Target, small ribosomal subunit protein uS8c from Mesangiospermae: MRAPEAANTPLRLVTKGLGLYGKVTMVRVSVLNDALKSMYNAEKRGKRQVMIRPSSKVIIKFLMVMQKHGYIGEFEYVDDHRSGKIVVELNGRLNKCGVISPRFDVGVKEIEGWTARLLPSRQFGYIVLTTSAGIMDHEEARRKNVGGKVLGFFY

Starting design, an 82-residue minibinder: PSLEEEKEMLIEQMREYMEMMEMSKEQRKELLEKMMQLLAEAKSKKEAQLVFLMILMMAMRVGAKNEEERKRARASGGGGNQ

The site spans target strands bearing Ile100, Ile127, Val150, Phe153 and Tyr155, loops bearing Phe104 and Phe124, and helical residues including Glu110, Trp114 and Leu118. The binder meets it mainly through helices 1 and 3. All structures and outcomes here are computed predictions, untested by experiment.

Substitutions always refer to the binder. Each variant is compared with the parent sequence, the best design up to that point.

## Variant 1: F52E/M60D/A64L

In binder helix 3, Phe52 rests against target Phe104, Met60 against Gly125, Phe153 and Tyr155, and Ala64 against Tyr155. Predicted binding after F52E/M60D/A64L is sharply reduced, and no reliable pose emerges. Placing carboxylates against aromatic surfaces is probably costly, although the three effects cannot be separated.

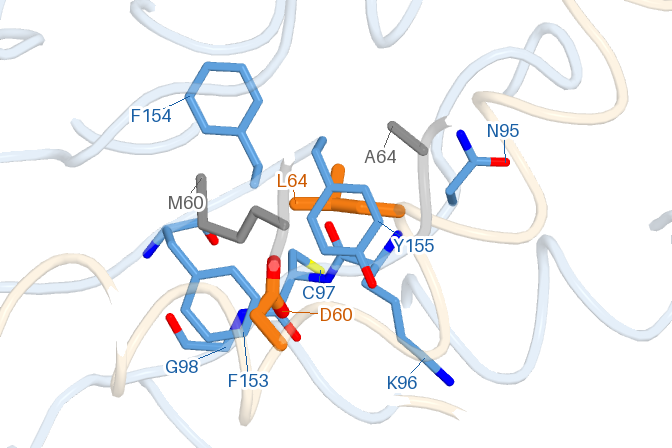
M60D and A64L overlaid on the parent pose near target Lys96, Phe153 and Tyr155, with old side chains gray, new ones orange and target residues blue. Throughout, dashed lines are the polar contacts of just the one model drawn; the discussion ignores those that don't recur across predictions.

## Variant 2: L56D

Binder Leu56, in helix 3, lies against target Ile100. After L56D, the predicted affinity is much lower. The complex cannot be modelled with confidence, likely because aspartate must shed water to enter a nonpolar contact that offers no compensating charge.

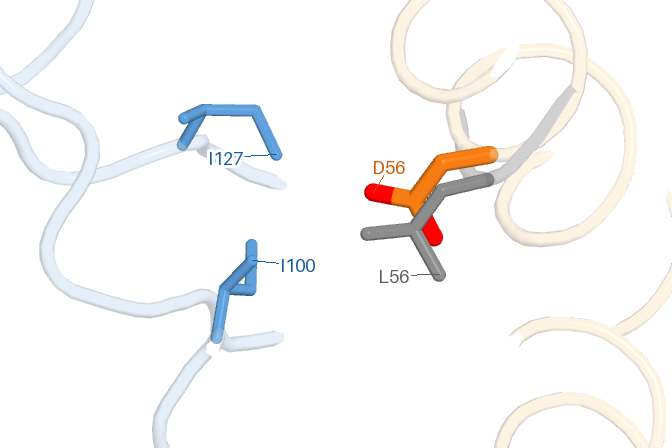
L56D overlaid on the parent pose beside target Ile100 and Ile127.

## Variant 3: M60Y/A64W

Binder Met60 and Ala64 sit a turn apart and share target Tyr155 as a partner. M60Y/A64W is expected to make the binder hold the target far less tightly. No dependable pose results. Two large, rigid rings may overcrowd a space that accommodates a flexible methionine and a small alanine.

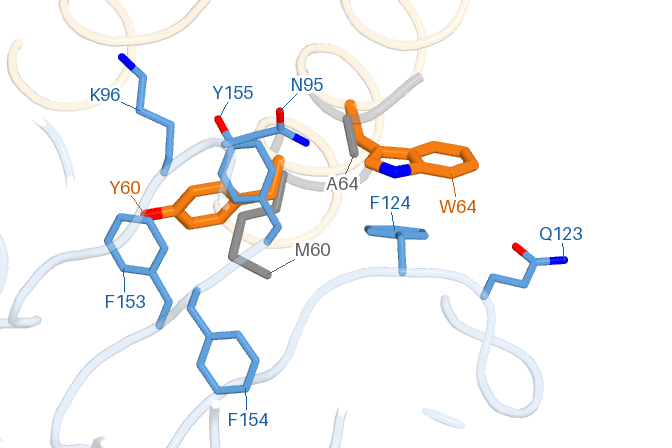
M60Y and A64W overlaid on the parent pose near target Phe124, Phe153 and Tyr155.

## Variant 4: Q49F

Binder Gln49, early in helix 3, contacts target Phe104. The predicted outcome for Q49F, relative to the parent sequence, is essentially no change. Phe49 reaches Ile100 and Val150 as well as Phe104, and binder Phe52 picks up Ile100, but binder Leu53 loses Phe104. These shifts may offset one another, and the substitution is not kept.

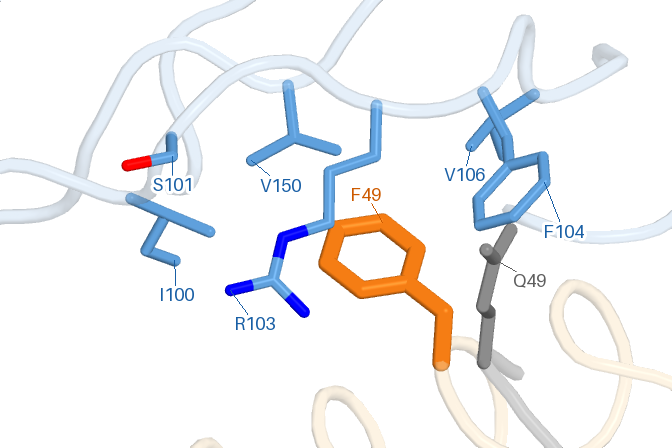
Q49F among target Ile100, Phe104 and Val150.

## Variant 5: Y17H

Binder Tyr17, in helix 1, hydrogen-bonds to the backbone of target Val99 and leans on Phe153. With Y17H, the computed binding outlook is strongly positive. His17 contacts Ile100 and bonds to the Ser101 backbone instead. Binder Gln13 switches from that backbone to the Ser101 side chain, and binder Leu10 gains Pro102. The smaller polar ring may let helix 1 settle better along the strand. Y17H enters the parent sequence.

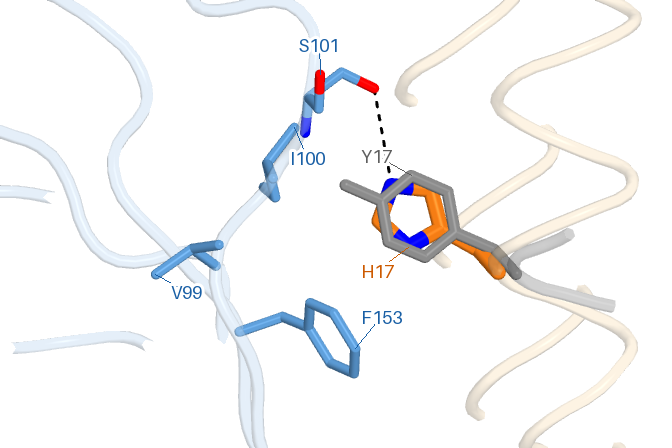
Y17H beside target Val99, Ile100, Ser101 and Phe153.

## Variant 6: M20D/K45P

Binder Met20, in helix 1, only grazes target Tyr40 and Lys96, while Lys45, in helix 3, has no stable partner. Modelled binding after M20D/K45P is improved. Asp20 lies against both target residues, forming a hydrogen bond with Tyr40 and a salt bridge with Lys96. Binder His17 and Leu56 gain Phe153, Gln13 returns to the Ser101 backbone, and helix 1 loses Pro102.

The new charge pair is a plausible cause, though Pro45 could help shape the start of its helix without touching the target. Both substitutions are carried forward.

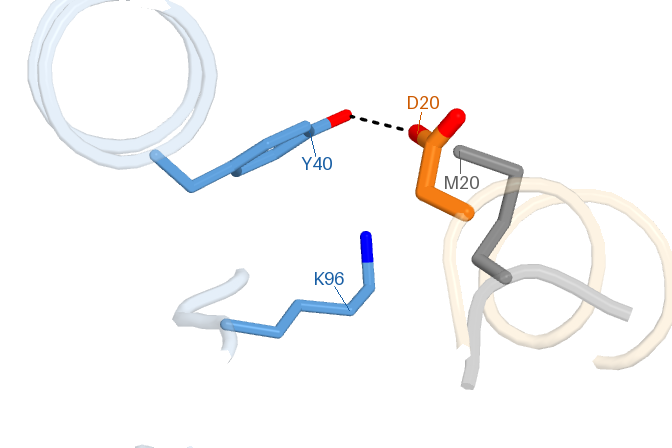
M20D with target Tyr40 and Lys96.

## Variant 7: Q49Y

Binder Gln49 still rests on target Phe104. After Q49Y, the predicted affinity is about the same. Tyr49 adds Ile100, but binder Phe52 and Leu53 lose Phe104, and Met60 loses Gly125. The ring appears to redistribute packing without a net benefit, and the parent sequence stands.

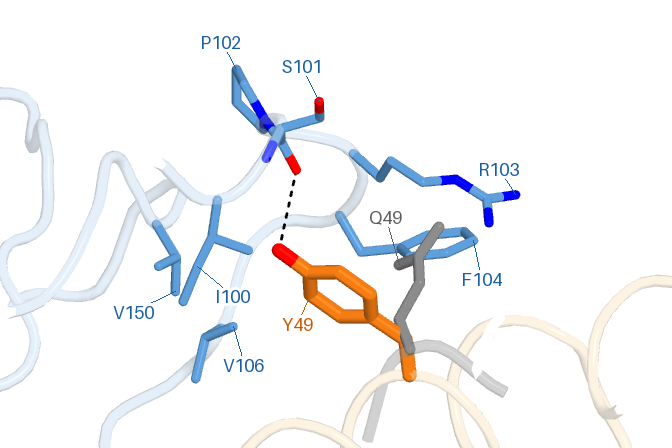
Q49Y near target Ile100, Phe104 and Val150.

## Variant 8: K46L/M60L

In helix 3, binder Lys46 brushes target Asp105 and Glu110, and Met60 fits against Gly125, Tyr126, Phe153 and Tyr155. K46L/M60L is predicted to loosen the binder's grip greatly, leaving no trustworthy pose. Branched leucine may fit poorly where methionine can bend, and losing a positive charge near acidic residues may also hurt. Neither effect is isolated.

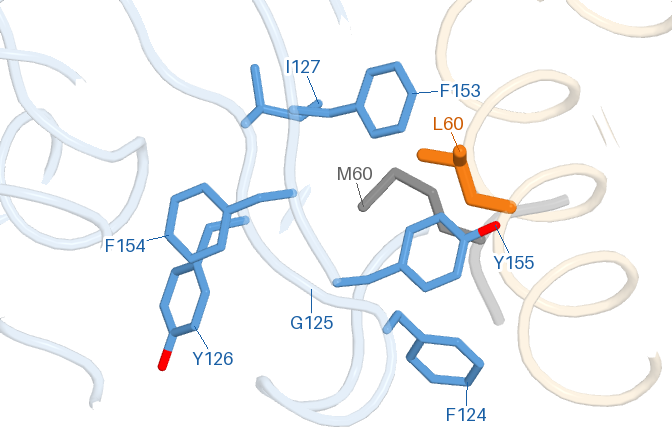
M60L near target Gly125, Tyr126, Phe153 and Tyr155.

## Variant 9: H17M/F52E/M57I

Binder His17 now bonds to the target Val99 backbone and touches Phe153. In helix 3, Phe52 covers Ile100 and Phe104, and Met57 meets Trp114, Leu118 and Ile127. Against the parent sequence, the computed outcome for H17M/F52E/M57I is a large loss.

Met17 makes no lasting contact, and binder Asp20 no longer packs against Lys96. Glu52 trades its nonpolar partners for a salt bridge with Arg103, whereas Ile57 keeps the methionine's partners and adds Leu119. The contacts suggest that positions 17 and 52 are the likelier causes.

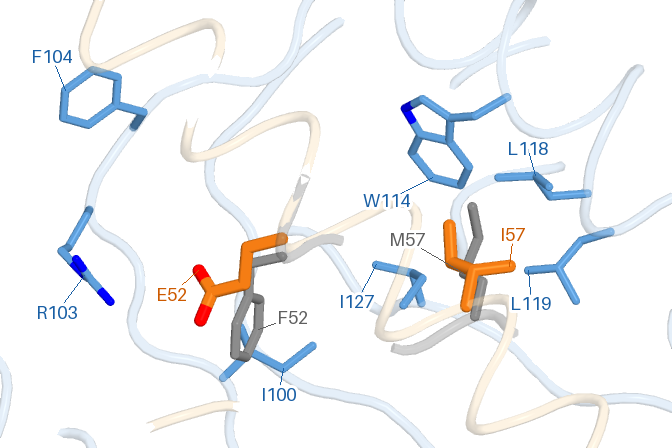
M57I and F52E with target Ile100, Arg103, Phe104, Trp114, Leu118 and Ile127.

## Variant 10: L10N

Binder Leu10, in helix 1, sits against target Phe104. The predicted binding outlook for L10N is strongly negative, with no well-defined pose. Asparagine is polar and a weaker helix former, so it may undermine both the contact and the helix that presents it.

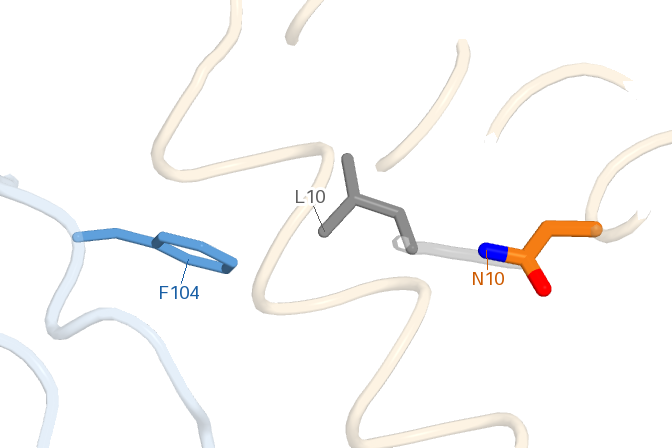
L10N overlaid on the parent pose beside target Phe104.

## Variant 11: M21F

Binder Met21, in the loop after helix 1, touches target Lys96, Phe153 and Tyr155. Computed binding after M21F is greatly reduced. Phe21 retains all of these partners and binder Leu10 gains Pro102. However, the binder loses the Asp20 salt bridge to Lys96, the His17 contact with Phe153 and the Gln13 bond to the Ser101 backbone. The rigid ring probably nudges helix 1 out of position.

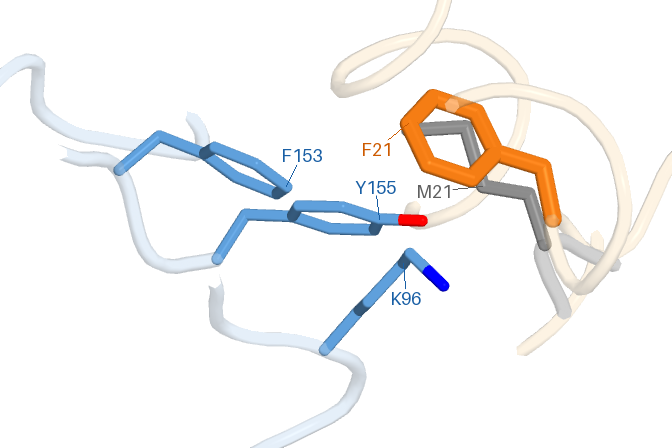
M21F against target Lys96, Phe153 and Tyr155.

## Variant 12: D20L

Binder Asp20 hydrogen-bonds to target Tyr40 and pairs with Lys96. After D20L, the expected affinity is far lower. Leu20 still touches Lys96, but it has no salt bridge and bonds to Tyr40 only through its backbone. This single substitution supports the inference that the carboxylate matters here and contributes to the gain in variant 6.

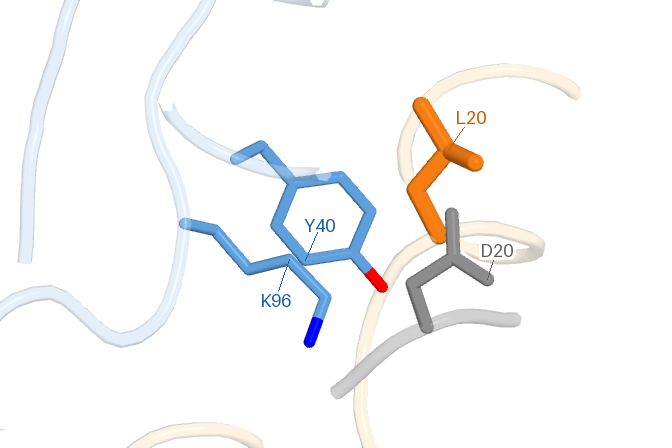
D20L with target Tyr40 and Lys96.

## Variant 13: M57T

Binder Met57, midway along helix 3, contacts target Trp114, Leu118 and Ile127. With M57T, the binder is predicted to hold the target about as tightly as before. The pose changes, and Thr57 meets Arg117 and Leu118. Because the binder sits differently, this does not show that threonine can fill the methionine's role. The parent sequence is retained.

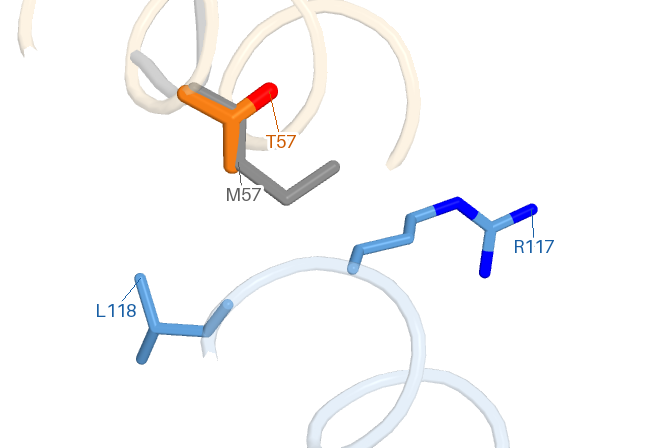
M57T near target Arg117 and Leu118, with the parent binder overlaid on the new pose.

## Variant 14: Q49F

Binder Gln49, which contacts target Phe104, is again replaced by phenylalanine, now in a parent sequence carrying Y17H/M20D/K45P. The predicted outcome for Q49F is a gain. Phe49 nestles among Ile100, Pro102, Phe104 and Val150. Binder Pro45 and Lys46 take up Phe104 as Phe52 and Leu53 release it, and Lys46 forms a salt bridge with Glu110.

The contrast with variant 4 suggests that the benefit depends on the intervening substitutions. Tyrosine, neutral in this same background, misses Pro102 and Val150, perhaps because its hydroxyl hinders entry into the nonpolar cluster. Q49F is carried forward.

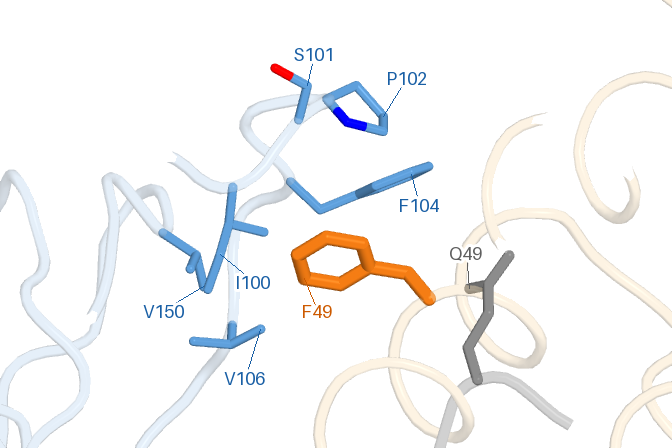
Q49F among target Ile100, Pro102, Phe104 and Val150.

## Variant 15: M54E/G63S/N81P

In helix 3, binder Met54 lies along target Arg117, and Gly63 makes only glancing contact with Tyr155. Asn81, in the terminal loop, has no regular partner. The modelled binding outlook for M54E/G63S/N81P is positive.

Glu54 keeps the Arg117 contact and adds a salt bridge, Ser63 touches and hydrogen-bonds to Tyr155, and Pro81 remains unengaged. The new polar interactions are plausible contributors, but no substitution is tested alone. All three join the parent sequence.

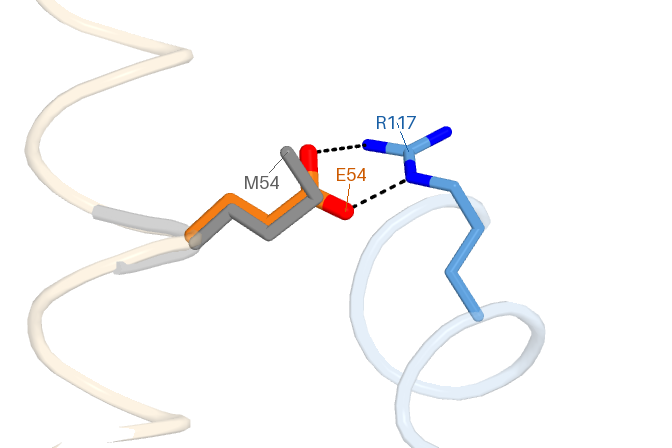
M54E beside target Arg117.

## Variant 16: A73R

Binder Ala73, late in helix 3, makes no consistent contact with the target. Predicted binding after A73R is essentially unchanged. Arg73 also finds no partner, as expected for a position away from the interface, and it is not kept.

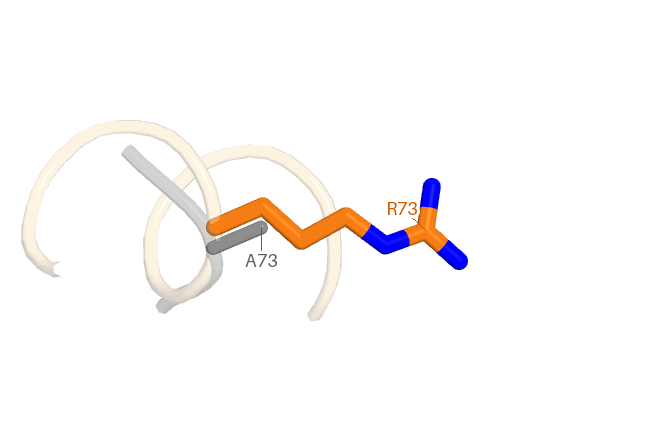
A73R, with no target residue close enough to be drawn.

## Final design and target preferences

The best design is variant 15, which carries Y17H/M20D/K45P/Q49F/M54E/G63S/N81P. It is predicted to bind far better than the starting design, and its interface is modelled with confidence.

Final sequence: PSLEEEKEMLIEQMREHMEDMEMSKEQRKELLEKMMQLLAEAKSPKEAFLVFLEILMMAMRVSAKNEEERKRARASGGGGPQ

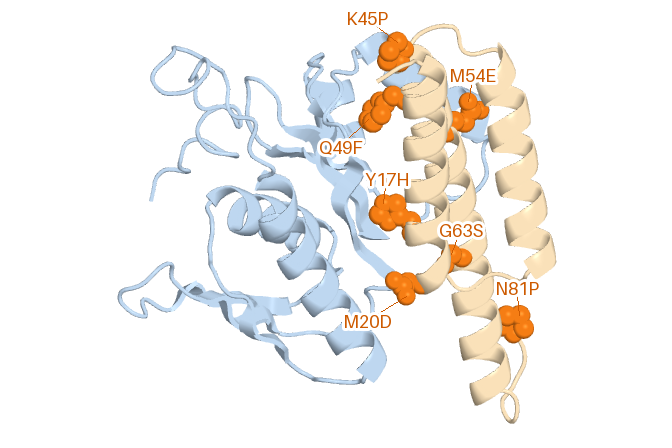
The final complex, with the target pale blue, the binder pale orange and side chains that differ from the start as orange spheres.

The predictions favor a nonpolar face on binder helix 3. Phe49, Phe52, Leu53 and Leu56 gather around target Ile100, with Phe49 also reaching Phe104, while Met57 meets Trp114, Leu118 and Ile127. Near target Phe153 and Tyr155, they favor flexible methionines at binder positions 21 and 60 and a small residue at 64, although 60 and 64 are changed only in combinations. Position 10 favors leucine over asparagine.

Around this core, the predictions favor matched polar groups. The strongest evidence is for binder His17 along the target's Val99 to Ser101 backbone, and for Asp20, which in the final model engages target Tyr40, Lys44 and Lys96. Binder Gln13, Lys46, Glu54 and Ser63 pair with target Ser101, Glu110, Arg117 and Tyr155, respectively, though their individual contributions are untested.

The predictions disfavor aspartate at binder position 56, added bulk at 21 and leucine in place of the acid at 20. Every variant that replaces Met60 or puts glutamate at 52 also fares poorly, so those changes are best avoided.